# Tuning a nanobody against a DUF551 domain-containing protein

The target is a DUF551 domain-containing protein, or possibly one domain of it: MSQLDWMSGDTKPDRQGYYETRYDTGCTAITLYSVLGWMPVKTPGNMVSWRPLPPAVEKEEAERHIQELRAAQSHIPMDY

The starting nanobody, numbered sequentially along its chain: EVQLVESGGGLVQAGGSLRLSCVASGINANLDGMAWYRQPPGNERDWVATILFNKIAYADSVKGRFTVSRDNAKNTLYLQMNSLEPEDTATYYCWDVLRQIWGQGTLVTVSS

Every structure and every effect on binding here is computed, not measured in an experiment.

1. Does changing the binder's lysine 55 to arginine, in CDR2, leave binding unchanged? Prediction: no, binding goes down. Both side chains are positive, and neither design has a reliably modelled pose, so contacts cannot explain the drop. The starting design remains the parent.

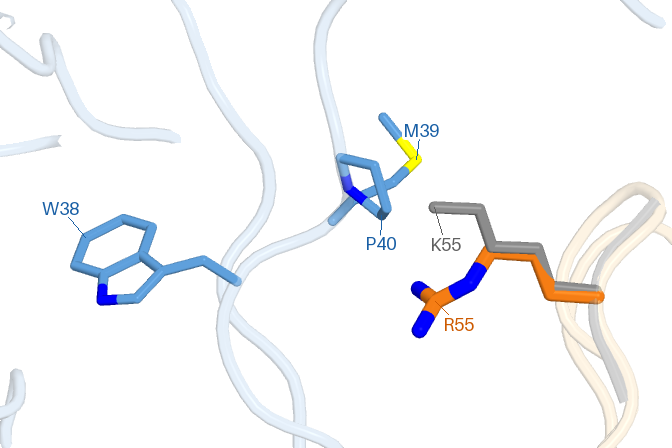
Lysine 55 to arginine near target Trp38, Met39 and Pro40, with the old binder overlaid on the new pose; close-ups show the old side chain gray, the new one orange and the target blue. In every panel, a dashed line is a polar contact in that particular model; the description keeps to bonds found in a majority of the models.

2. Is changing phenylalanine 53 to proline in CDR2, with tryptophan 95 to arginine and valine 97 to serine in CDR3, a gain, a loss or neutral? Prediction: a loss. The step removes considerable hydrophobic surface, but the pose stays uncertain and no single substitution can be blamed.

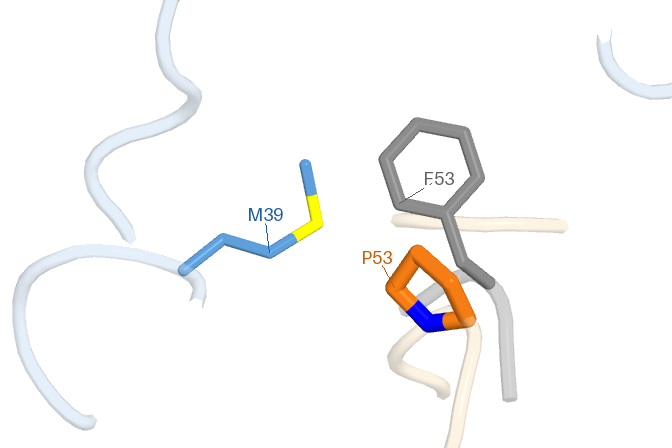
Phenylalanine 53 to proline near target Met39, with the old binder overlaid on the new pose.

3. Does threonine 50 to aspartate, in CDR2, favour binding or disfavour it? Prediction: it disfavours it. A neutral side chain becomes an acid, which is costly to bury, though without a trustworthy pose that explanation is only a guess.

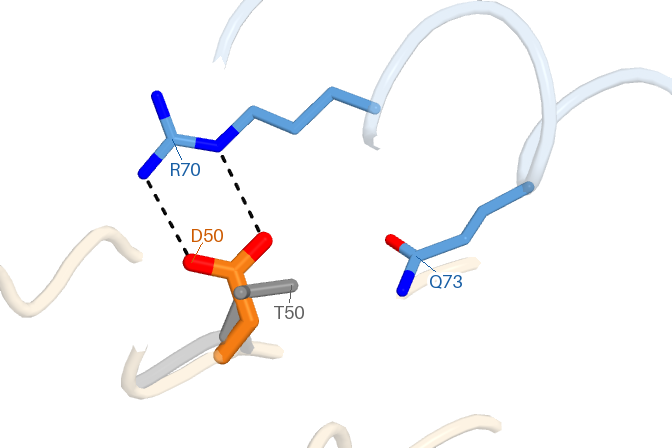
Threonine 50 to aspartate near target Arg70 and Gln73, with the old binder overlaid on the new pose.

4. Is binding unchanged by asparagine 28 to valine, threonine 50 to phenylalanine and leucine 98 to valine, one in each CDR? Prediction: no, it falls. Swapping polar groups for greasy ones and shortening the leucine still yields no dependable pose. The start stays the parent.

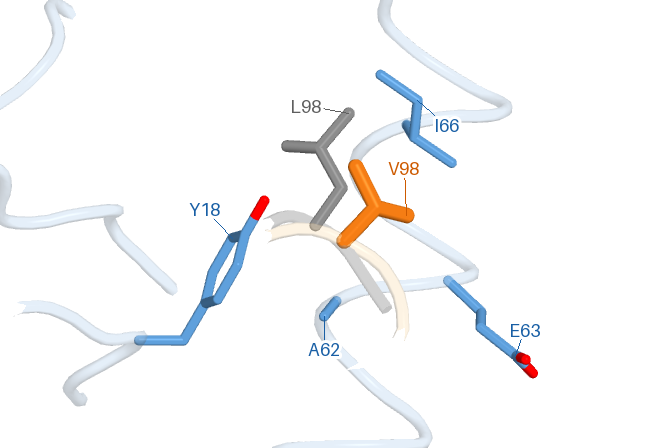
Leucine 98 to valine near target Tyr18, Ala62, Glu63 and Ile66, with the old binder overlaid on the new pose.

5. How should we label asparagine 30 to serine in CDR1, with valine 97 to phenylalanine and arginine 99 to methionine in CDR3: gain, loss or neutral? Prediction: a gain, and a well-defined pose appears. Phe97 rests against the target's Gln16, Leu32 and Ser34. Met99 lies along the target's helical Lys59, Ala62, Glu63 and Ile66, while Ser30 just grazes Ile66. An aromatic ring and a flexible, uncharged chain plausibly suit these partly hydrophobic surfaces, although the substitutions share the credit. This variant becomes the parent.

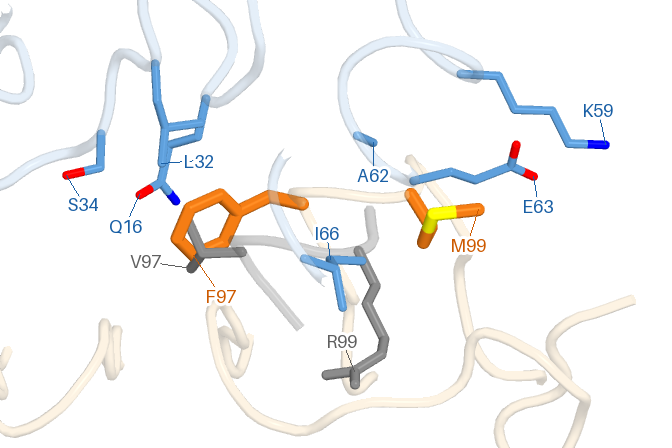
Arginine 99 to methionine and valine 97 to phenylalanine, with target Gln16, Leu32, Ser34, Lys59, Ala62, Glu63 and Ile66.

6. Does serine 30 to valine help binding or hurt it? Prediction: it hurts badly. Ser30 only brushes the target's Ile66, yet with valine the pose becomes unreliable. So light a contact hardly explains the result; perhaps CDR1 needs a small polar residue to hold its shape.

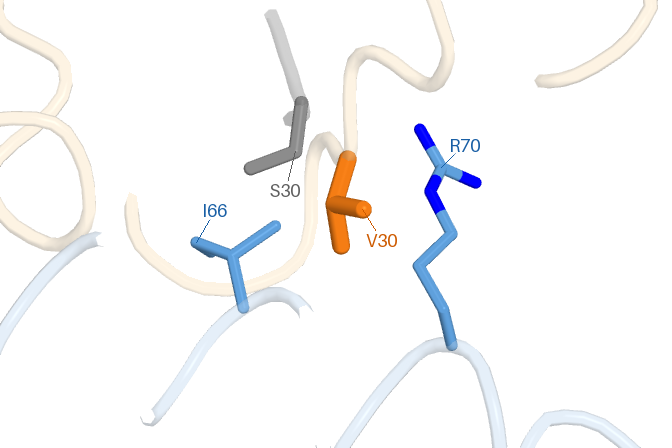
Serine 30 to valine, with target Ile66 and Arg70.

7. Does binding stay the same with serine 30 to glycine, aspartate 32 to serine and phenylalanine 97 to tyrosine? Prediction: no, it drops sharply. In the parent, the two CDR1 residues skim the target's Ile66 and Leu69, and Phe97 meets Gln16, Leu32 and Ser34. The variant has no settled pose, and this step cannot separate the causes.

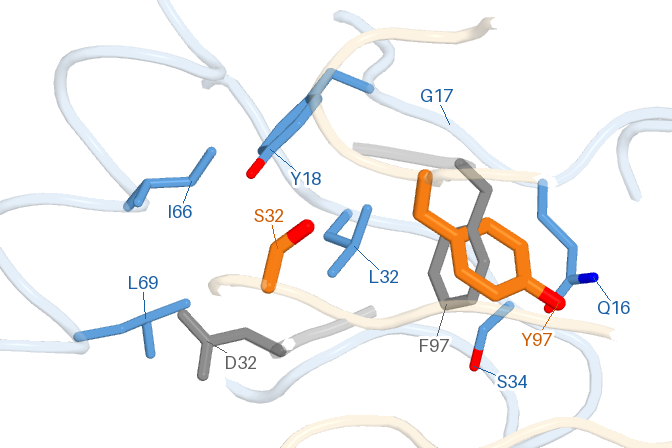
Phenylalanine 97 to tyrosine and aspartate 32 to serine, overlaid on the parent's pose, with target Gln16, Gly17, Tyr18, Leu32, Ser34, Ile66 and Leu69.

8. Is glutamine 100 to tyrosine, in CDR3, a gain, a loss or neutral? Prediction: a large loss. Gln100 hydrogen-bonds to the target's Arg15 and to the backbone of Gln16. A slim amide can both donate and accept hydrogen bonds along this loop. Tyrosine's rigid ring probably cannot match that geometry, and the pose becomes uncertain.

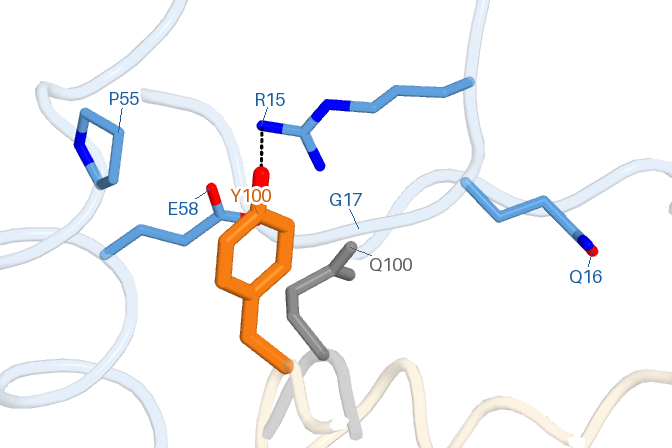
Glutamine 100 to tyrosine, with target Arg15, Gln16, Gly17, Pro55 and Glu58.

9. Does phenylalanine 97 to proline favour or disfavour binding? Prediction: it strongly disfavours it. The ring that covers the target's Gln16, Leu32 and Ser34 is gone, along with any clear pose. Proline has little reach and restricts the backbone, so it may both leave a gap and distort CDR3.

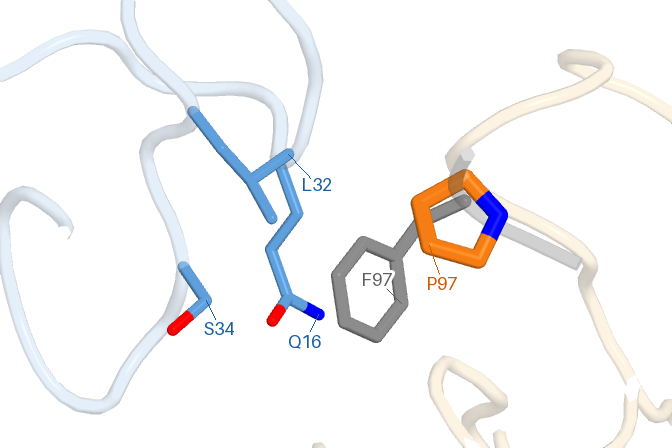
Phenylalanine 97 to proline, overlaid on the parent's pose, with target Gln16, Leu32 and Ser34.

10. Does phenylalanine 53 to isoleucine leave binding as it is? Prediction: no, binding goes up. Phe53 sits against the target's Met39 and Leu69, whereas Ile53 meets Tyr80, the target's last residue. The binder's Asp32 also settles more fully against Leu69. The smaller hydrophobic side chain may let the neighbouring loop seat better. This is the new parent.

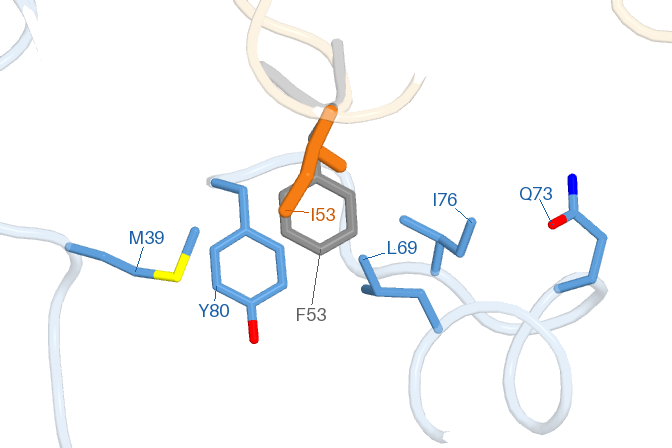
Phenylalanine 53 to isoleucine, with target Met39, Leu69, Gln73, Ile76 and Tyr80.

11. Gain, loss or neutral for threonine 50 to valine, leucine 52 to tyrosine and isoleucine 53 to phenylalanine, all in CDR2? Prediction: a heavy loss, with no credible pose. Thr50 hydrogen-bonds to the target's Gln16 and touches Val35, and valine lacks the hydroxyl for that bond. Leu52 nestles among the target's Leu32, Leu36 and Met39, where tyrosine may be too bulky. Restoring Phe53 undoes the previous step, but each substitution's share is unknown.

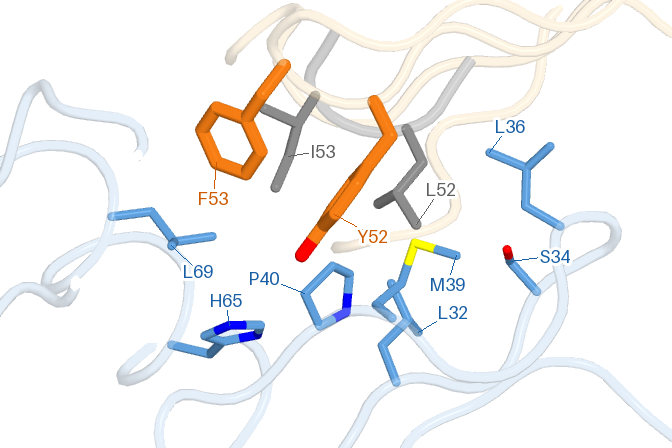
Leucine 52 to tyrosine and isoleucine 53 to phenylalanine, with target Leu32, Ser34, Leu36, Met39, Pro40, His65 and Leu69.

12. Is aspartate 32 to glutamate good or bad for binding? Prediction: very bad. Asp32 lies against the target's Leu69, and with glutamate the pose is in doubt. The charge is the same, which suggests that the extra length is hard to accommodate beside the helix.

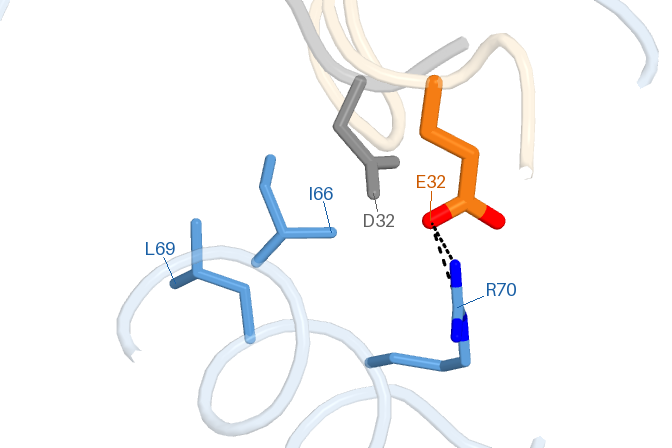
Aspartate 32 to glutamate, with target Ile66, Leu69 and Arg70.

13. On the current parent, does lysine 55 to arginine leave binding unchanged? Prediction: no, it falls steeply. Lys55 leans on the target's Tyr80, while the arginine variant cannot be placed with confidence. Arginine often pairs well with aromatic rings, so this contact offers no obvious explanation. The direction agrees with step 1.

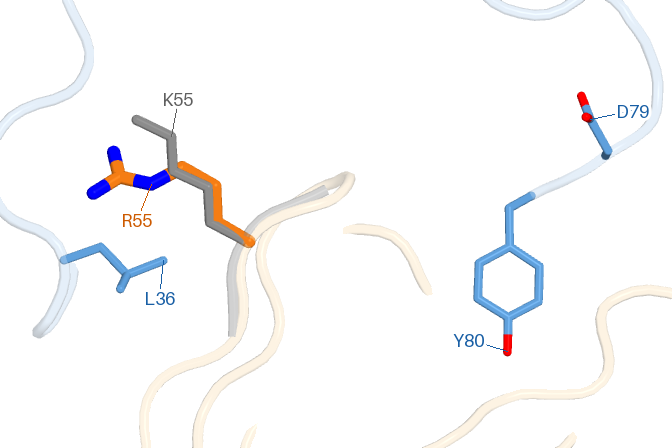
Lysine 55 to arginine, with target Leu36, Asp79 and Tyr80.

14. Is phenylalanine 97 to tyrosine, on its own, a gain, a loss or neutral? Prediction: a large loss, leaving no firm pose. The only addition is a hydroxyl, which may lack room or a hydrogen-bond partner among the target's Gln16, Leu32 and Ser34. This substitution could therefore have been enough to account for step 7.

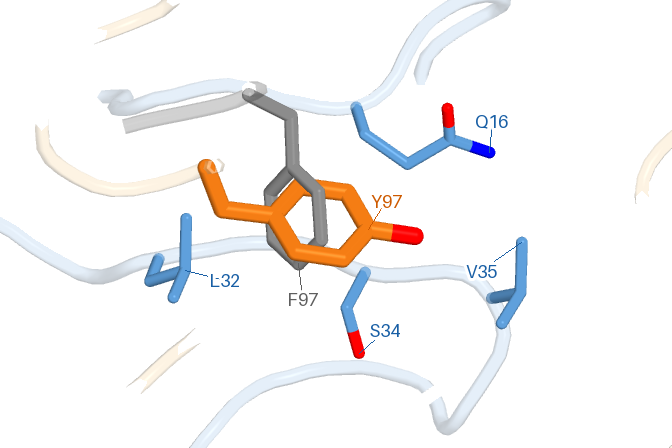
Phenylalanine 97 to tyrosine, with target Gln16, Leu32, Ser34 and Val35.

15. Does serine 30 to tryptophan favour binding or disfavour it? Prediction: it disfavours it greatly. The faint touch on the target's Ile66 gives way to an uncertain pose. Like valine, tryptophan is larger and greasier than serine, again suggesting that this position prefers something small and polar.

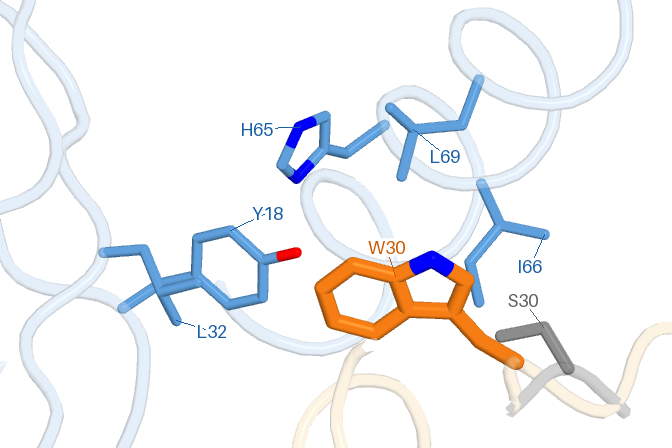
Serine 30 to tryptophan, overlaid on the parent's pose, with target Tyr18, Leu32, His65, Ile66 and Leu69.

16. Is binding unaffected by tryptophan 95 to histidine? Prediction: no, it improves. Trp95 presses against the target's Arg15 and Gln16, while His95 makes no lasting target contact. However, the binder's framework Tyr37 gains a hydrogen bond to Gln16, and its Leu98 now reaches the target's Ile66. Removing bulk seems to let other residues fit better. The variant becomes the parent.

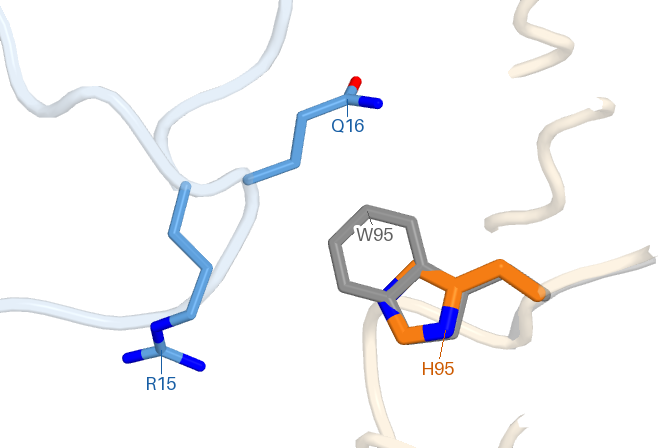
Tryptophan 95 to histidine, with target Arg15 and Gln16.

17. Is isoleucine 27 to valine, in CDR1, a gain, a loss or neutral? Prediction: about neutral. Either residue hydrogen-bonds to the target's Arg70 through its own backbone, which likely explains why trimming the side chain matters little. The binder's Asn28 loses its hydrogen bond to the target's Glu63, with no clear net effect. The parent is kept.

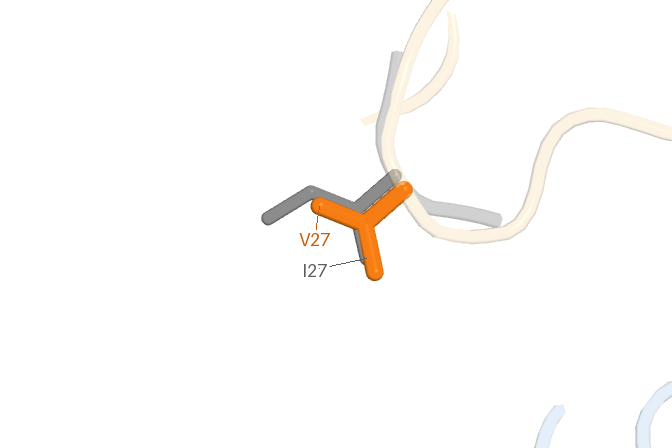
Isoleucine 27 to valine, with no target residue close enough to be drawn.

The best design comes from step 16 and carries Ser30, Ile53, His95, Phe97 and Met99. It has a confidently modelled interface and is predicted to bind far better than the start.

Its sequence: EVQLVESGGGLVQAGGSLRLSCVASGINASLDGMAWYRQPPGNERDWVATILINKIAYADSVKGRFTVSRDNAKNTLYLQMNSLEPEDTATYYCHDFLMQIWGQGTLVTVSS

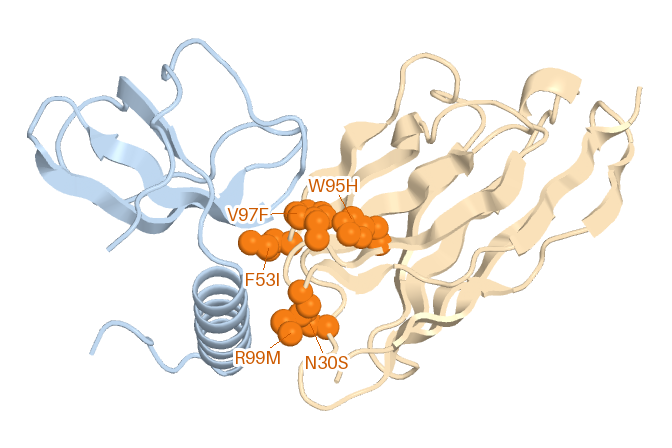
The final complex, with the target pale blue, the binder pale orange and side chains that differ from the start as orange spheres.

So what does this target want? The predictions favour hydrophobic side chains of the right size across its strands, loops and helical face. The binder's Phe97 covers Gln16, Leu32 and Ser34, its Leu98 meets Tyr18, Leu32 and Ile66, and its Met99 follows Lys59, Glu63 and Ile66. Nearby, the binder's Leu52 contacts Leu32, Leu36 and Met39, its Trp47 rests on Val35, and its Lys55 now lies against Leu36.

Polar groups complete the modelled interface. The target's Gln16 hydrogen-bonds with the binder's Tyr37, Thr50 and Gln100, the last also engaging Arg15. On the helical face, target Arg70 bonds to the backbone of binder Ile27 and Ala29, target Glu63 to binder Asn28, and target Lys59 forms a salt bridge with binder Glu1.

Around these contacts, the predictions favour modest size in the binder: serine at 30, aspartate at 32, isoleucine over phenylalanine at 53 and histidine over tryptophan at 95. They argue against valine or tryptophan at 30, proline at 97 and tyrosine at 100. Even conservative substitutions deserve caution, since glutamate at 32, arginine at 55 and tyrosine at 97 each carry a large predicted cost.